The target was a ferroxidase: MAKQAPKKPRAASKAAAKDKARTAAELERLTPRKLTREQLIEALNDDLAWEYQALIQYVQHAAAISGAQYDAIKAELIVHSNEEHAHAVSLADQIDFLGGVPGVDVYEAHISPDADKMLEQDLDGELDAITRYRERIAQAEMLQEYGLRRALEDILIIEEEHARDLQDALGL

The starting antibody Fv, with its heavy (HC) and light (LC) chains each numbered sequentially, was: VH: QVQLQESGPGLVKPSETLSLTCTVSGGMDENQTWTWIRQPPGKGLEWIGYIGFYGSPDYNPSLKSRVTISVDTSKSQFSLKLSSVTAADTAVYYCATSNRRGYFGTDYMDVWGHGTTVTVSS VL: DIQMTQSPSSVSASVGDRVTITCRASQGILAGVAWYQQKPGKAPKLLIYADDFLESGVPSRFSGSGSGTDFTLTISSLQPEDFATYYCQQGTRKTATFGQGTKVEIK

The predicted pose of the binder on its target:
């Protein structure tokens, strides 16, 4: 691997990786045992608000990012924004199907004058999205909402691809 | 196991900028978040804000105009800057860490630093 | 913002007593509540997360419950080391809010 020198020591990464594995198992146990449809709708609306934020942030970053070394990722940021729009449509449809009202709230986008910082902001957002959708998938299963679960799994696959694109662009 | 330690000047003059650093022993992980909390003398806890591994912060709305939180993962450090301080900013300042959580997971702080006292005085 | 109001502000109790501390949110909250213990001169220590999950290393005499707007921390049989101030906390990744604290004192 050409990028073997991460920003932190290998031993520290191993300790953090152990905590991450423990946290993943604890997250599964933390999923509410008595989840209601109304709670799931509220959580999906929170996901929707984050999708709107991601859409706006990718549009802004794609327009603002400059430098020849960023030309390839700049094109991908537009693709990412289009996919976040598709995720928002999918979530809104699912919320409506469950008897909820799709919300219109939007979380604040992050901006930066520095290209690498833009990509890092985007990567932070993708890691948060991956965490949310893993939890949401488990919750959909708990309520036997298998159509919703499949829609969320399709979204998760794309968010993982987004994270990989950003990691590659950052040399991670 | 992760350990946290706050550092910075214990005395800051009014109208100046309070600047603290938290050093994270055991390294930083991309799925962790890092948080600043303060506690004025004899009073309760106030959440200031947090930052993710890649530098995406969120701030307490009441402090947002004066707060900057930054992270330097190469040094395993994150920092707090609070501008235009007054006597009301005198407190013990804690750093803490948590893991990324979904909607149902409260951002709770499972590891805390020891705290550092900052006094704002002429 | 969601305000968290704890009651009582203090409680005087003897070793062995059952102590109950409540926390009320100004709006219904879906995300779980955390509970912290703080002894004088020390940093807070996480006891309970997600309403009723016990943090590793915390004695089983501590328990949490609640939903919606009303949340409770219970100490089933108070021990000498439990005299401290207790805080509830809510928050998604957006913001976090602490209750004002409940001091548990020896009677």
């Amino acid at each position: 691997m050409a990028k073997q020198a991460p920003k932190k020591p290998r031993a520290a990464s191993k300790a953090a990786a152990k905590d991450k594995a423990r946290t993943a198992a604890e997250l599964e146990r933390l999923t509410p045992r008595k989840l209601t449809r109304e709670q799931l709708i509220e959580a999906l609306n929170d996901d929707l608000a984050w999708e709107y934020q991601a859409l706006i942030q990718y549009v802004q970053h794609a327009a603002a990012i400059s430098g020849a070394q960023y030309d390839a990722i700049k094109a991908e940021l537009i693709v990412h924004s289009n996919e976040e729009h598709a995720h928002a449509v999918s979530l809104a449809d699912q919320i409506d199907f469950l008897g909820g009202v799709p919300g219109v709230d939007v979380y604040e986008a992050h901006i930066s004058p520095d290209a690498d910082k833009m990509l890092e902001q985007d990567l932070d957002g993708e890691l948060d999205a991956i965490t949310r959708y893993r939890e949401r998938i488990a919750q959909a299963e708990m309520l036997q909402e298998y159509g919703l679960r499949r829609a969320l799994e399709d979204i998760l696959i794309i968010e993982e691809e987004h994270a990989r694109d950003l990691q590659d662009a950052l040399g991670l | 196991q992760v350990q946290l330690q706050e550092s910075g000047p214990g005395l800051v003059k009014p109208s100046e900028t309070l600047s603290l650093t938290c050093t994270v022993s055991g390294g930083m992980d991309e799925n962790q978040t890092w948080t600043w909390i303060r506690q004025p003398p004899g009073k309760g806890l106030e959440w200031i804000g947090y930052i993710g591994f890649y530098g995406s912060p969120d701030y307490n709305p009441s402090l947002k105009s004066r707060v900057t939180i930054s992270v330097d993962t190469s040094k395993s450090q994150f920092s707090l800057k609070l501008s235009s301080v007054t006597a009301a900013d005198t407190a013990v300042y804690y750093c803490a860490t948590s893991n990324r959580r979904g909607y149902f997971g409260t951002d709770y702080m499972d590891v805390w630093g020891h705290g550092t006292t900052v006094t704002v005085s002429s | 913002d969601i305000q968290m109001t704890q009651s009582p502000s203090s409680v005087s109790a003897s070793v062995g007593d059952r102590v109950t501390i409540t926390c009320r949110a100004s709006q219904g909250i879906l995300a779980g509540v955390a509970w912290y213990q703080q002894k004088p001169g020390k940093a807070p220590k996480l006891l309970i997360y997600a309403d009723d999950f016990l943090e590793s290393g915390v004695p089983s005499r501590f328990s949490g419950s609640g939903s919606g707007t009303d949340f409770t921390l219970t100490i089933s049989s108070l021990q000498p080391e439990d005299f401290a101030t207790y805080y509830c906390q809510q928050g998604t990744r957006k913001t976090a809010t602490f209750g004002q604290g409940t001091k548990v004192e020896i009677k």

All structures and binding effects here were predicted from computer models of the interface, not measured.

## Mutant 1: HC Y54L, LC F53Q

HC Tyr54, in CDR-H2, lay against target Glu120, Leu123, Asp124, Leu127 and Leu172, and its backbone hydrogen-bonded to Asp124. LC Phe53, in CDR-L2, rested on target Arg29 and Leu30. With both replaced, predicted binding strength seemed far lower than for the incumbent, the starting design. No reliable pose emerged. Losing aromatic surface was the likely cost, though either mutation could have been responsible.

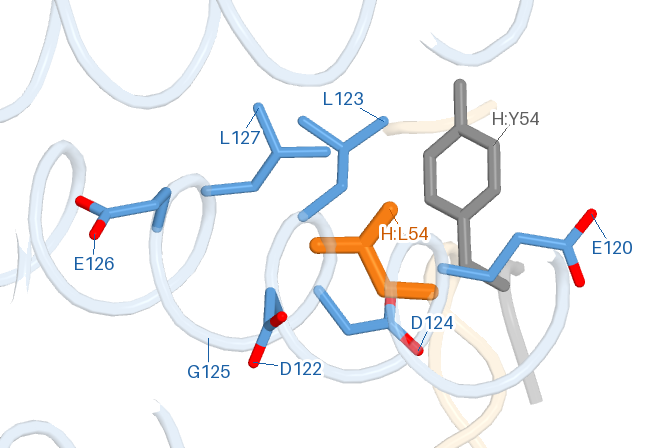
HC Y54L, overlaid on the earlier pose near target Leu123, Asp124 and Leu127, with the old side chain gray, the new one orange and target residues blue. In every panel, a dashed line is a polar contact in that particular model; the description keeps to bonds found in a majority of the models.

## Mutant 2: HC R100N

HC Arg100, in CDR-H3, formed salt bridges with target Asp124 and Asp128, hydrogen-bonded to the Asp124 backbone and leaned on Leu127. Predicted binding under R100N was severely impaired, and the model could not place the antibody with confidence. Asparagine presumably lacked both the reach and the positive charge to serve this acidic helix.

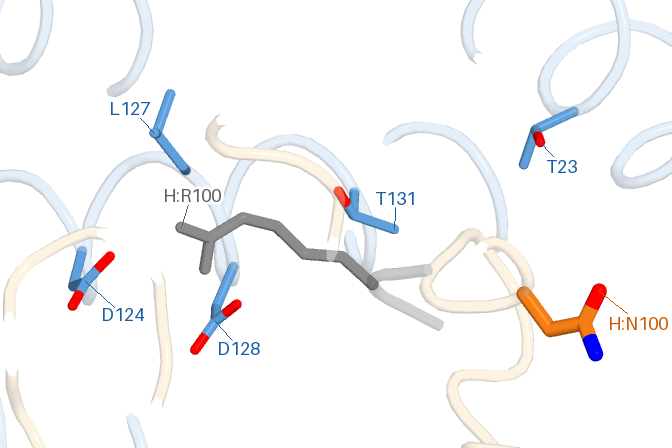
HC R100N, overlaid on the earlier pose near target Asp124, Leu127 and Asp128.

## Mutant 3: LC A50L

LC Ala50, in CDR-L2, only grazed target Leu30. The A50L mutant was predicted to bind less strongly than the incumbent. Its pose was uncertain, so crowding by the larger side chain remained only a guess.

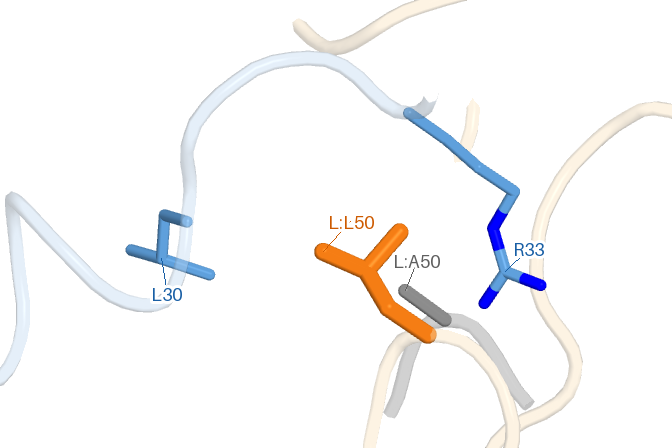
LC A50L beside target Leu30 and Arg33.

## Mutant 4: HC G26F, HC N99S

HC Gly26, in CDR-H1, brushed target Ala15, while HC Asn99, in CDR-H3, touched and hydrogen-bonded to target Thr23. The predicted binding outlook for the pair was negative, and no dependable pose was found. Serine may have been too short to reach Thr23, or the loop may have needed glycine's flexibility.

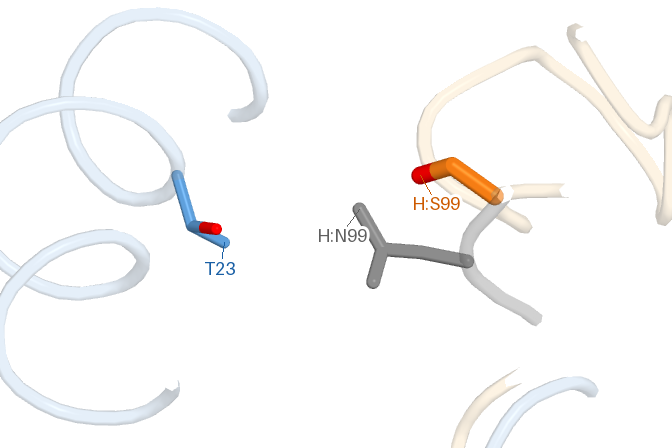
HC N99S beside target Thr23.

## Mutant 5: HC D29L, HC S56H

HC Asp29, in CDR-H1, contacted target Ala16. HC Ser56, in CDR-H2, sat against target Asp124 and hydrogen-bonded to it through both backbone and side chain. The modelled interface after these mutations was plausibly much less stable, and its geometry was unresolved. Histidine might not have fitted where the small hydroxyl met Asp124, although D29L could also have contributed.

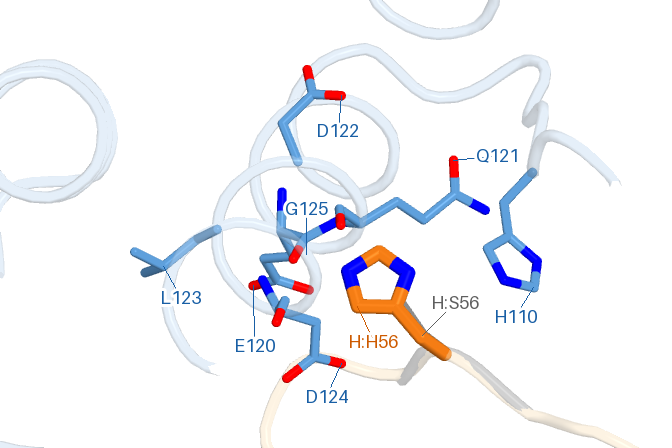
HC S56H, overlaid on the earlier pose near target Glu120, Gln121 and Asp124.

## Mutant 6: LC L30V

LC Leu30, in CDR-L1, lay against target Gln39 and Glu42. L30V probably improved binding, according to the model, and this mutant became the incumbent. Valine kept the same partners, but the pose shifted and LC Asp52 gained a salt bridge with target Arg33. The shorter side chain may have let the light chain settle more comfortably against the helix.

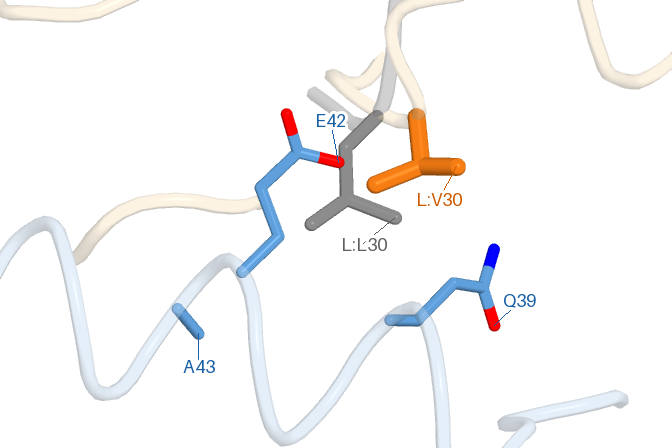
LC L30V beside target Gln39, Glu42 and Ala43.

## Mutant 7: HC G52Q, LC T92F

HC Gly52, in CDR-H2, scarcely reached target Asp124, and LC Thr92, in CDR-L3, had no consistent partner. Predicted binding strength seemed far higher than for the incumbent, and both mutations were carried forward.

HC Gln52 lay against Asp124 and hydrogen-bonded to its backbone, while LC Phe92 covered target Glu42, Ala43 and Asp46. In the shifted pose, HC Tyr103 met target Pro32, and HC Arg100 let go of Asp124 and Leu127. Filling underused positions apparently outweighed those losses, but the credit could not be divided.

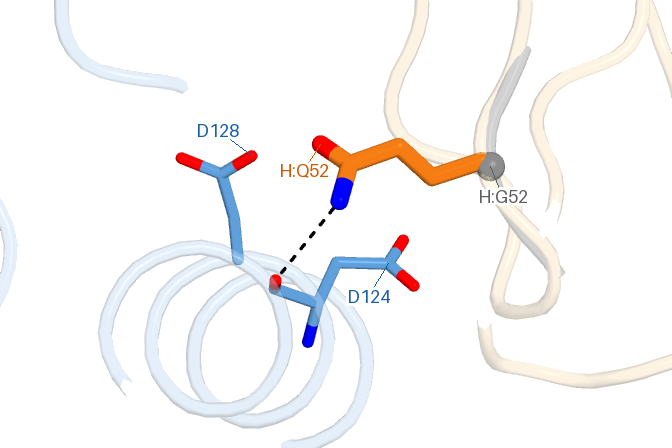
HC G52Q beside target Asp124 and Asp128.

## Mutant 8: HC T33Y, HC D58W, HC G102V

HC Thr33, in CDR-H1, made no lasting contact. HC Asp58, in CDR-H2, skimmed target His110, and HC Gly102, in CDR-H3, skimmed target Glu135. Predicted binding improved, making the triple mutant the incumbent.

HC Tyr33 hydrogen-bonded to target Asp128, and HC Trp58 lay against target Trp50, Glu108 and His110, whereas HC Val102 only brushed Thr131 and Glu135. As the pose moved, HC Gln52 also bonded to Asp128, the HC Pro57 backbone bonded to His110, and HC Arg100 regained Leu127. Aromatic packing and better hydrogen bonding around Asp128 were both plausible sources of the gain.

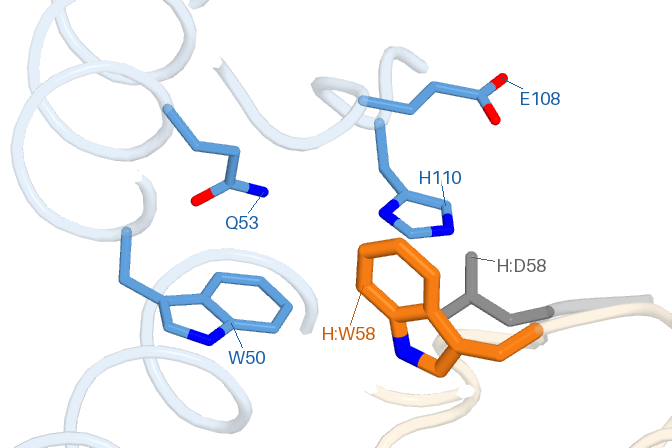
HC D58W near target Trp50, Glu108 and His110, with the old binder overlaid on the new pose.

## Mutant 9: HC Y103D

HC Tyr103, in CDR-H3, by now rested on target Leu30. The Y103D mutant was predicted to bind about as strongly as the incumbent, which stayed. Aspartate found no steady partner, and the pose shifted. The LC Val30 backbone gained a hydrogen bond to target Arg33, while LC Asp52 lost its salt bridge there and LC Tyr49 left target Arg29. The ring seemed dispensable.

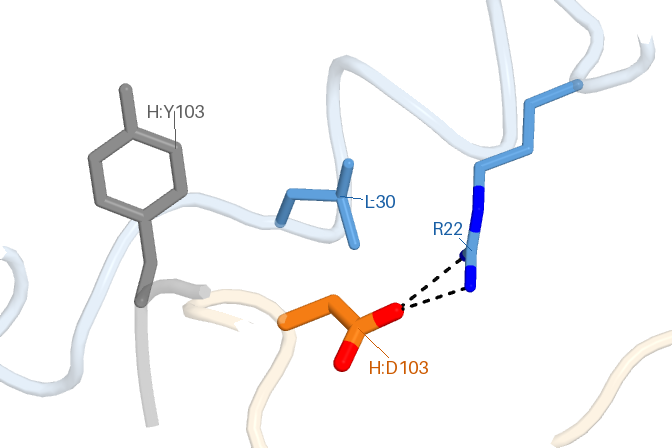
HC Y103D near target Arg22 and Leu30, with the old binder overlaid on the new pose.

## Mutant 10: HC Q52E, LC G28F

HC Gln52 hydrogen-bonded to target Asp128 and the Asp124 backbone, while LC Gly28, in CDR-L1, had no regular contact. The predicted binding outlook was neutral, and neither mutation was kept. HC Glu52 still touched Asp124, but put a negative charge near both aspartates. LC Phe28 lay on target Gln39 and Glu42, and the altered pose again cost the LC Tyr49 and Asp52 contacts. New packing may have offset the repulsion.

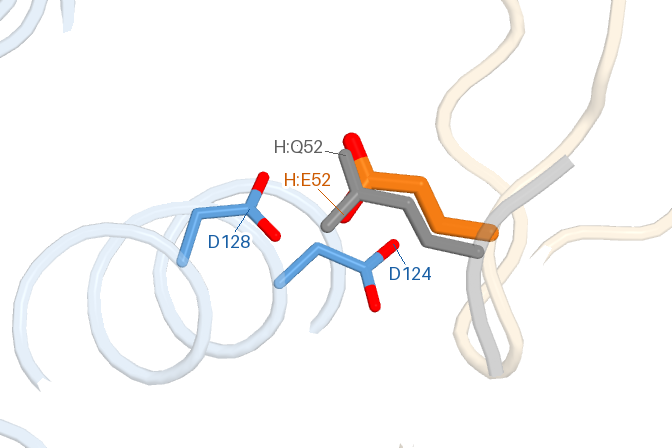
HC Q52E beside target Asp124 and Asp128.

## Mutant 11: LC F53R, LC R93K

LC Phe53 at this stage just grazed target Arg33. LC Arg93, in CDR-L3, formed a salt bridge with target Asp46 and touched Tyr107. The modelled interface after these mutations was plausibly more stable, and this mutant took over as incumbent.

LC Arg53 lay on target Thr31 and hydrogen-bonded to the backbone of Glu28, Thr31 and Pro32, while LC Lys93 paired with target Glu42. With the shift in pose, LC Val30 gained target Ala43 and LC Asp52 lost Arg33. Arginine probably suited the exposed carbonyls where the helix gave way to a loop, though it was not tested alone.

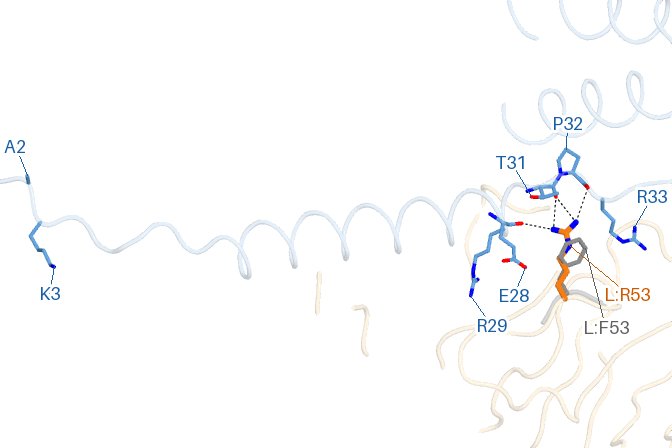
LC F53R beside target Glu28, Thr31, Pro32 and Arg33.

## Mutant 12: HC Y103W

HC Tyr103 now lay against target Arg33. Y103W probably made no difference to predicted binding and was not retained. Tryptophan touched target Pro32 and Glu135 instead. Together with the aspartate result, this suggested that the position contributed little.

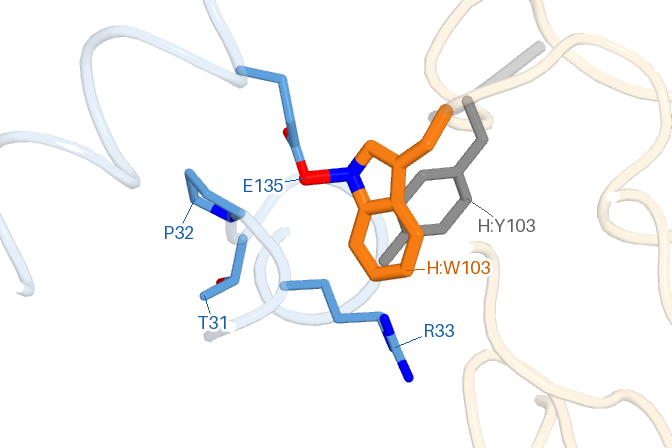
HC Y103W beside target Pro32, Arg33 and Glu135.

## Mutant 13: HC Y33R

HC Tyr33 hydrogen-bonded to target Asp128. With arginine there, predicted binding strength seemed level with the incumbent, which remained. HC Arg33 made a salt bridge to Asp128, and HC Phe104 picked up target Glu135. However, HC Gln52 lost its bond to Asp128, and HC Arg100 came off Leu127 and Thr131. The new ion pair apparently replaced other contacts without adding to them.

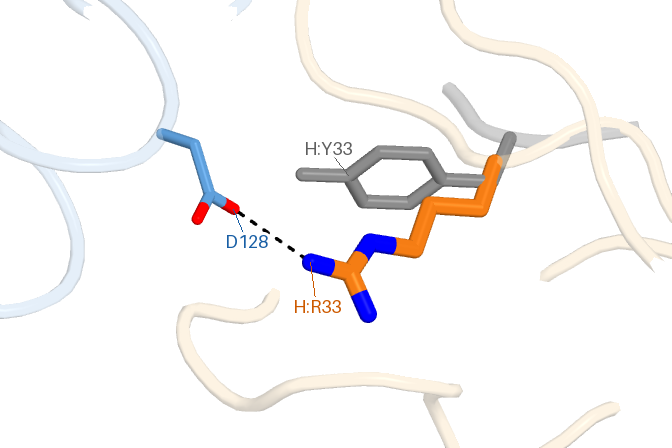
HC Y33R beside target Asp128.

## Mutant 14: HC V102I, HC Y108F

In CDR-H3, HC Val102 rested on target Arg29 and HC Tyr108 hydrogen-bonded to it. Predicted binding was preserved, and the incumbent stood. HC Ile102 kept the packing, whereas HC Phe108, lacking the hydroxyl, disengaged. HC Arg101 also left target Leu30, and LC Tyr49 left Arg29. These contacts may have been minor, unless isoleucine compensated for them.

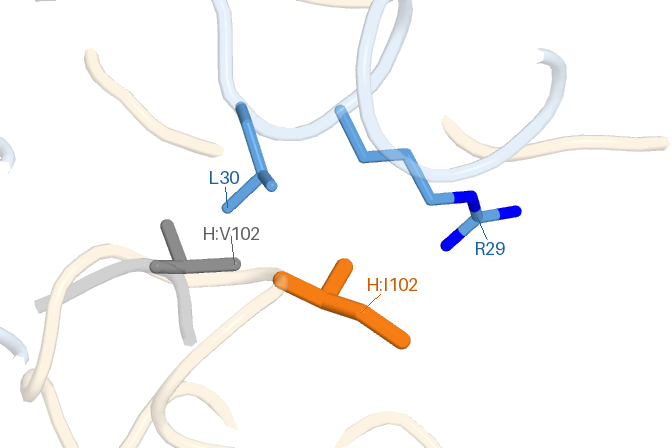
HC V102I beside target Arg29 and Leu30.

## Mutant 15: HC W58Y, LC R53I

HC Trp58 lay against target Trp50 and His110, and LC Arg53 held the target backbone at Glu28, Thr31 and Pro32. This mutant was predicted to bind less strongly than the incumbent and was dropped.

HC Tyr58 kept both partners and added hydrogen bonds to target Gln53 and His110, and HC Tyr103 gained Pro32. LC Ile53, whose side chain cannot donate hydrogen bonds, lost steady contact. That made R53I the likelier cause, although the smaller ring at HC 58 could not be ruled out.

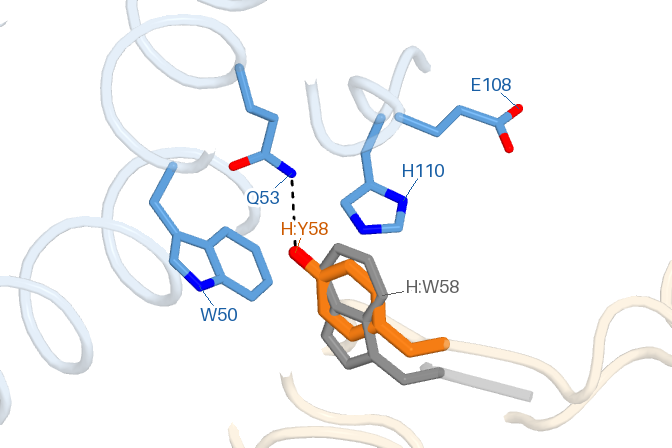
HC W58Y beside target Trp50, Gln53 and His110.

## Mutant 16: HC Y33H

HC Tyr33, with its hydrogen bond to target Asp128, was changed to histidine. The predicted binding outlook was neutral, so the incumbent held. Histidine kept the bond, probably explaining the tolerance. In the shifted pose, HC Phe104 gained target Pro32 and Arg33, while HC Arg100 left Leu127 and Thr131 and HC Arg101 left target Leu30.

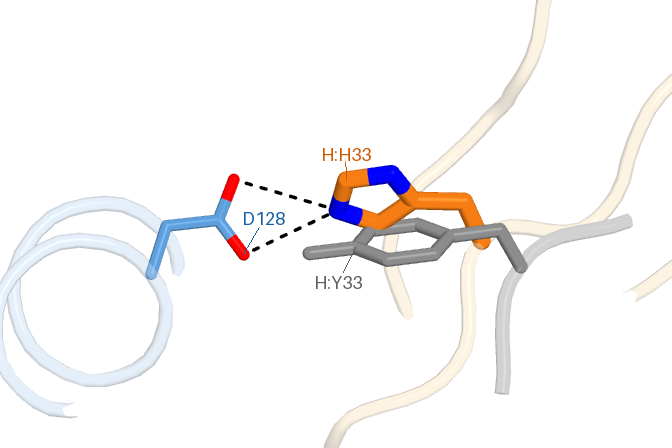
HC Y33H beside target Asp128.

## The final design

The best design overall was mutant 11, carrying HC T33Y, G52Q, D58W and G102V with LC L30V, F53R, T92F and R93K. Its interface was modelled with confidence, and it was predicted to bind far better than the starting Fv.

Its sequence was: VH: QVQLQESGPGLVKPSETLSLTCTVSGGMDENQYWTWIRQPPGKGLEWIGYIQFYGSPWYNPSLKSRVTISVDTSKSQFSLKLSSVTAADTAVYYCATSNRRVYFGTDYMDVWGHGTTVTVSS VL: DIQMTQSPSSVSASVGDRVTITCRASQGIVAGVAWYQQKPGKAPKLLIYADDRLESGVPSRFSGSGSGTDFTLTISSLQPEDFATYYCQQGFKKTATFGQGTKVEIK

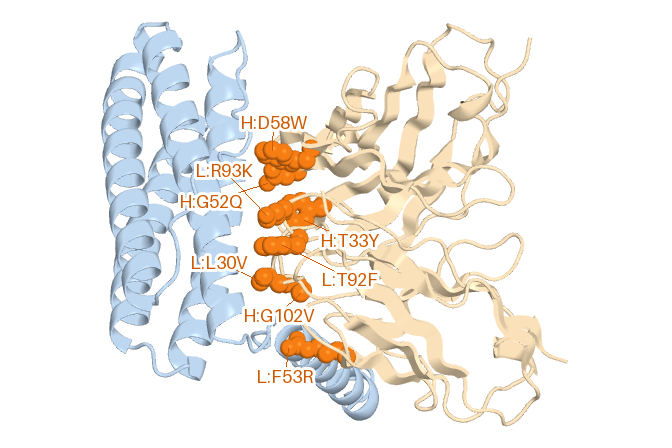
The whole final complex, with the target pale blue, the binder pale orange and side chains that differ from the start as orange spheres.

## What the target wanted

The predictions favored hydrogen-bond donors and positive charge against the target helix bearing Asp124 and Asp128. HC Arg100, Gln52 and Ser56 served there, with HC Tyr54 covering the neighboring leucines. At HC 33, tyrosine, histidine and arginine all engaged Asp128 and fared alike. Against target Trp50 and His110, the favored design placed a large aromatic at HC 58.

On the light chain, the predictions favored a compact valine at LC 30 and designs with phenylalanine at LC 92 and lysine at LC 93, all facing the helix around target Glu42. They also favored a long donor, arginine, at LC 53 for the target backbone near Thr31. Apart from valine, these gains came in combinations, so individual credit remained uncertain.

The clearest changes to avoid were replacing HC Arg100 with a short neutral residue and enlarging LC Ala50 to leucine. Mutants that shrank HC Tyr54, put histidine at HC 56, put isoleucine at LC 53 or combined HC G26F with N99S were also disfavored, though none of those mutations was isolated. HC 103 accepted very different side chains with no predicted benefit.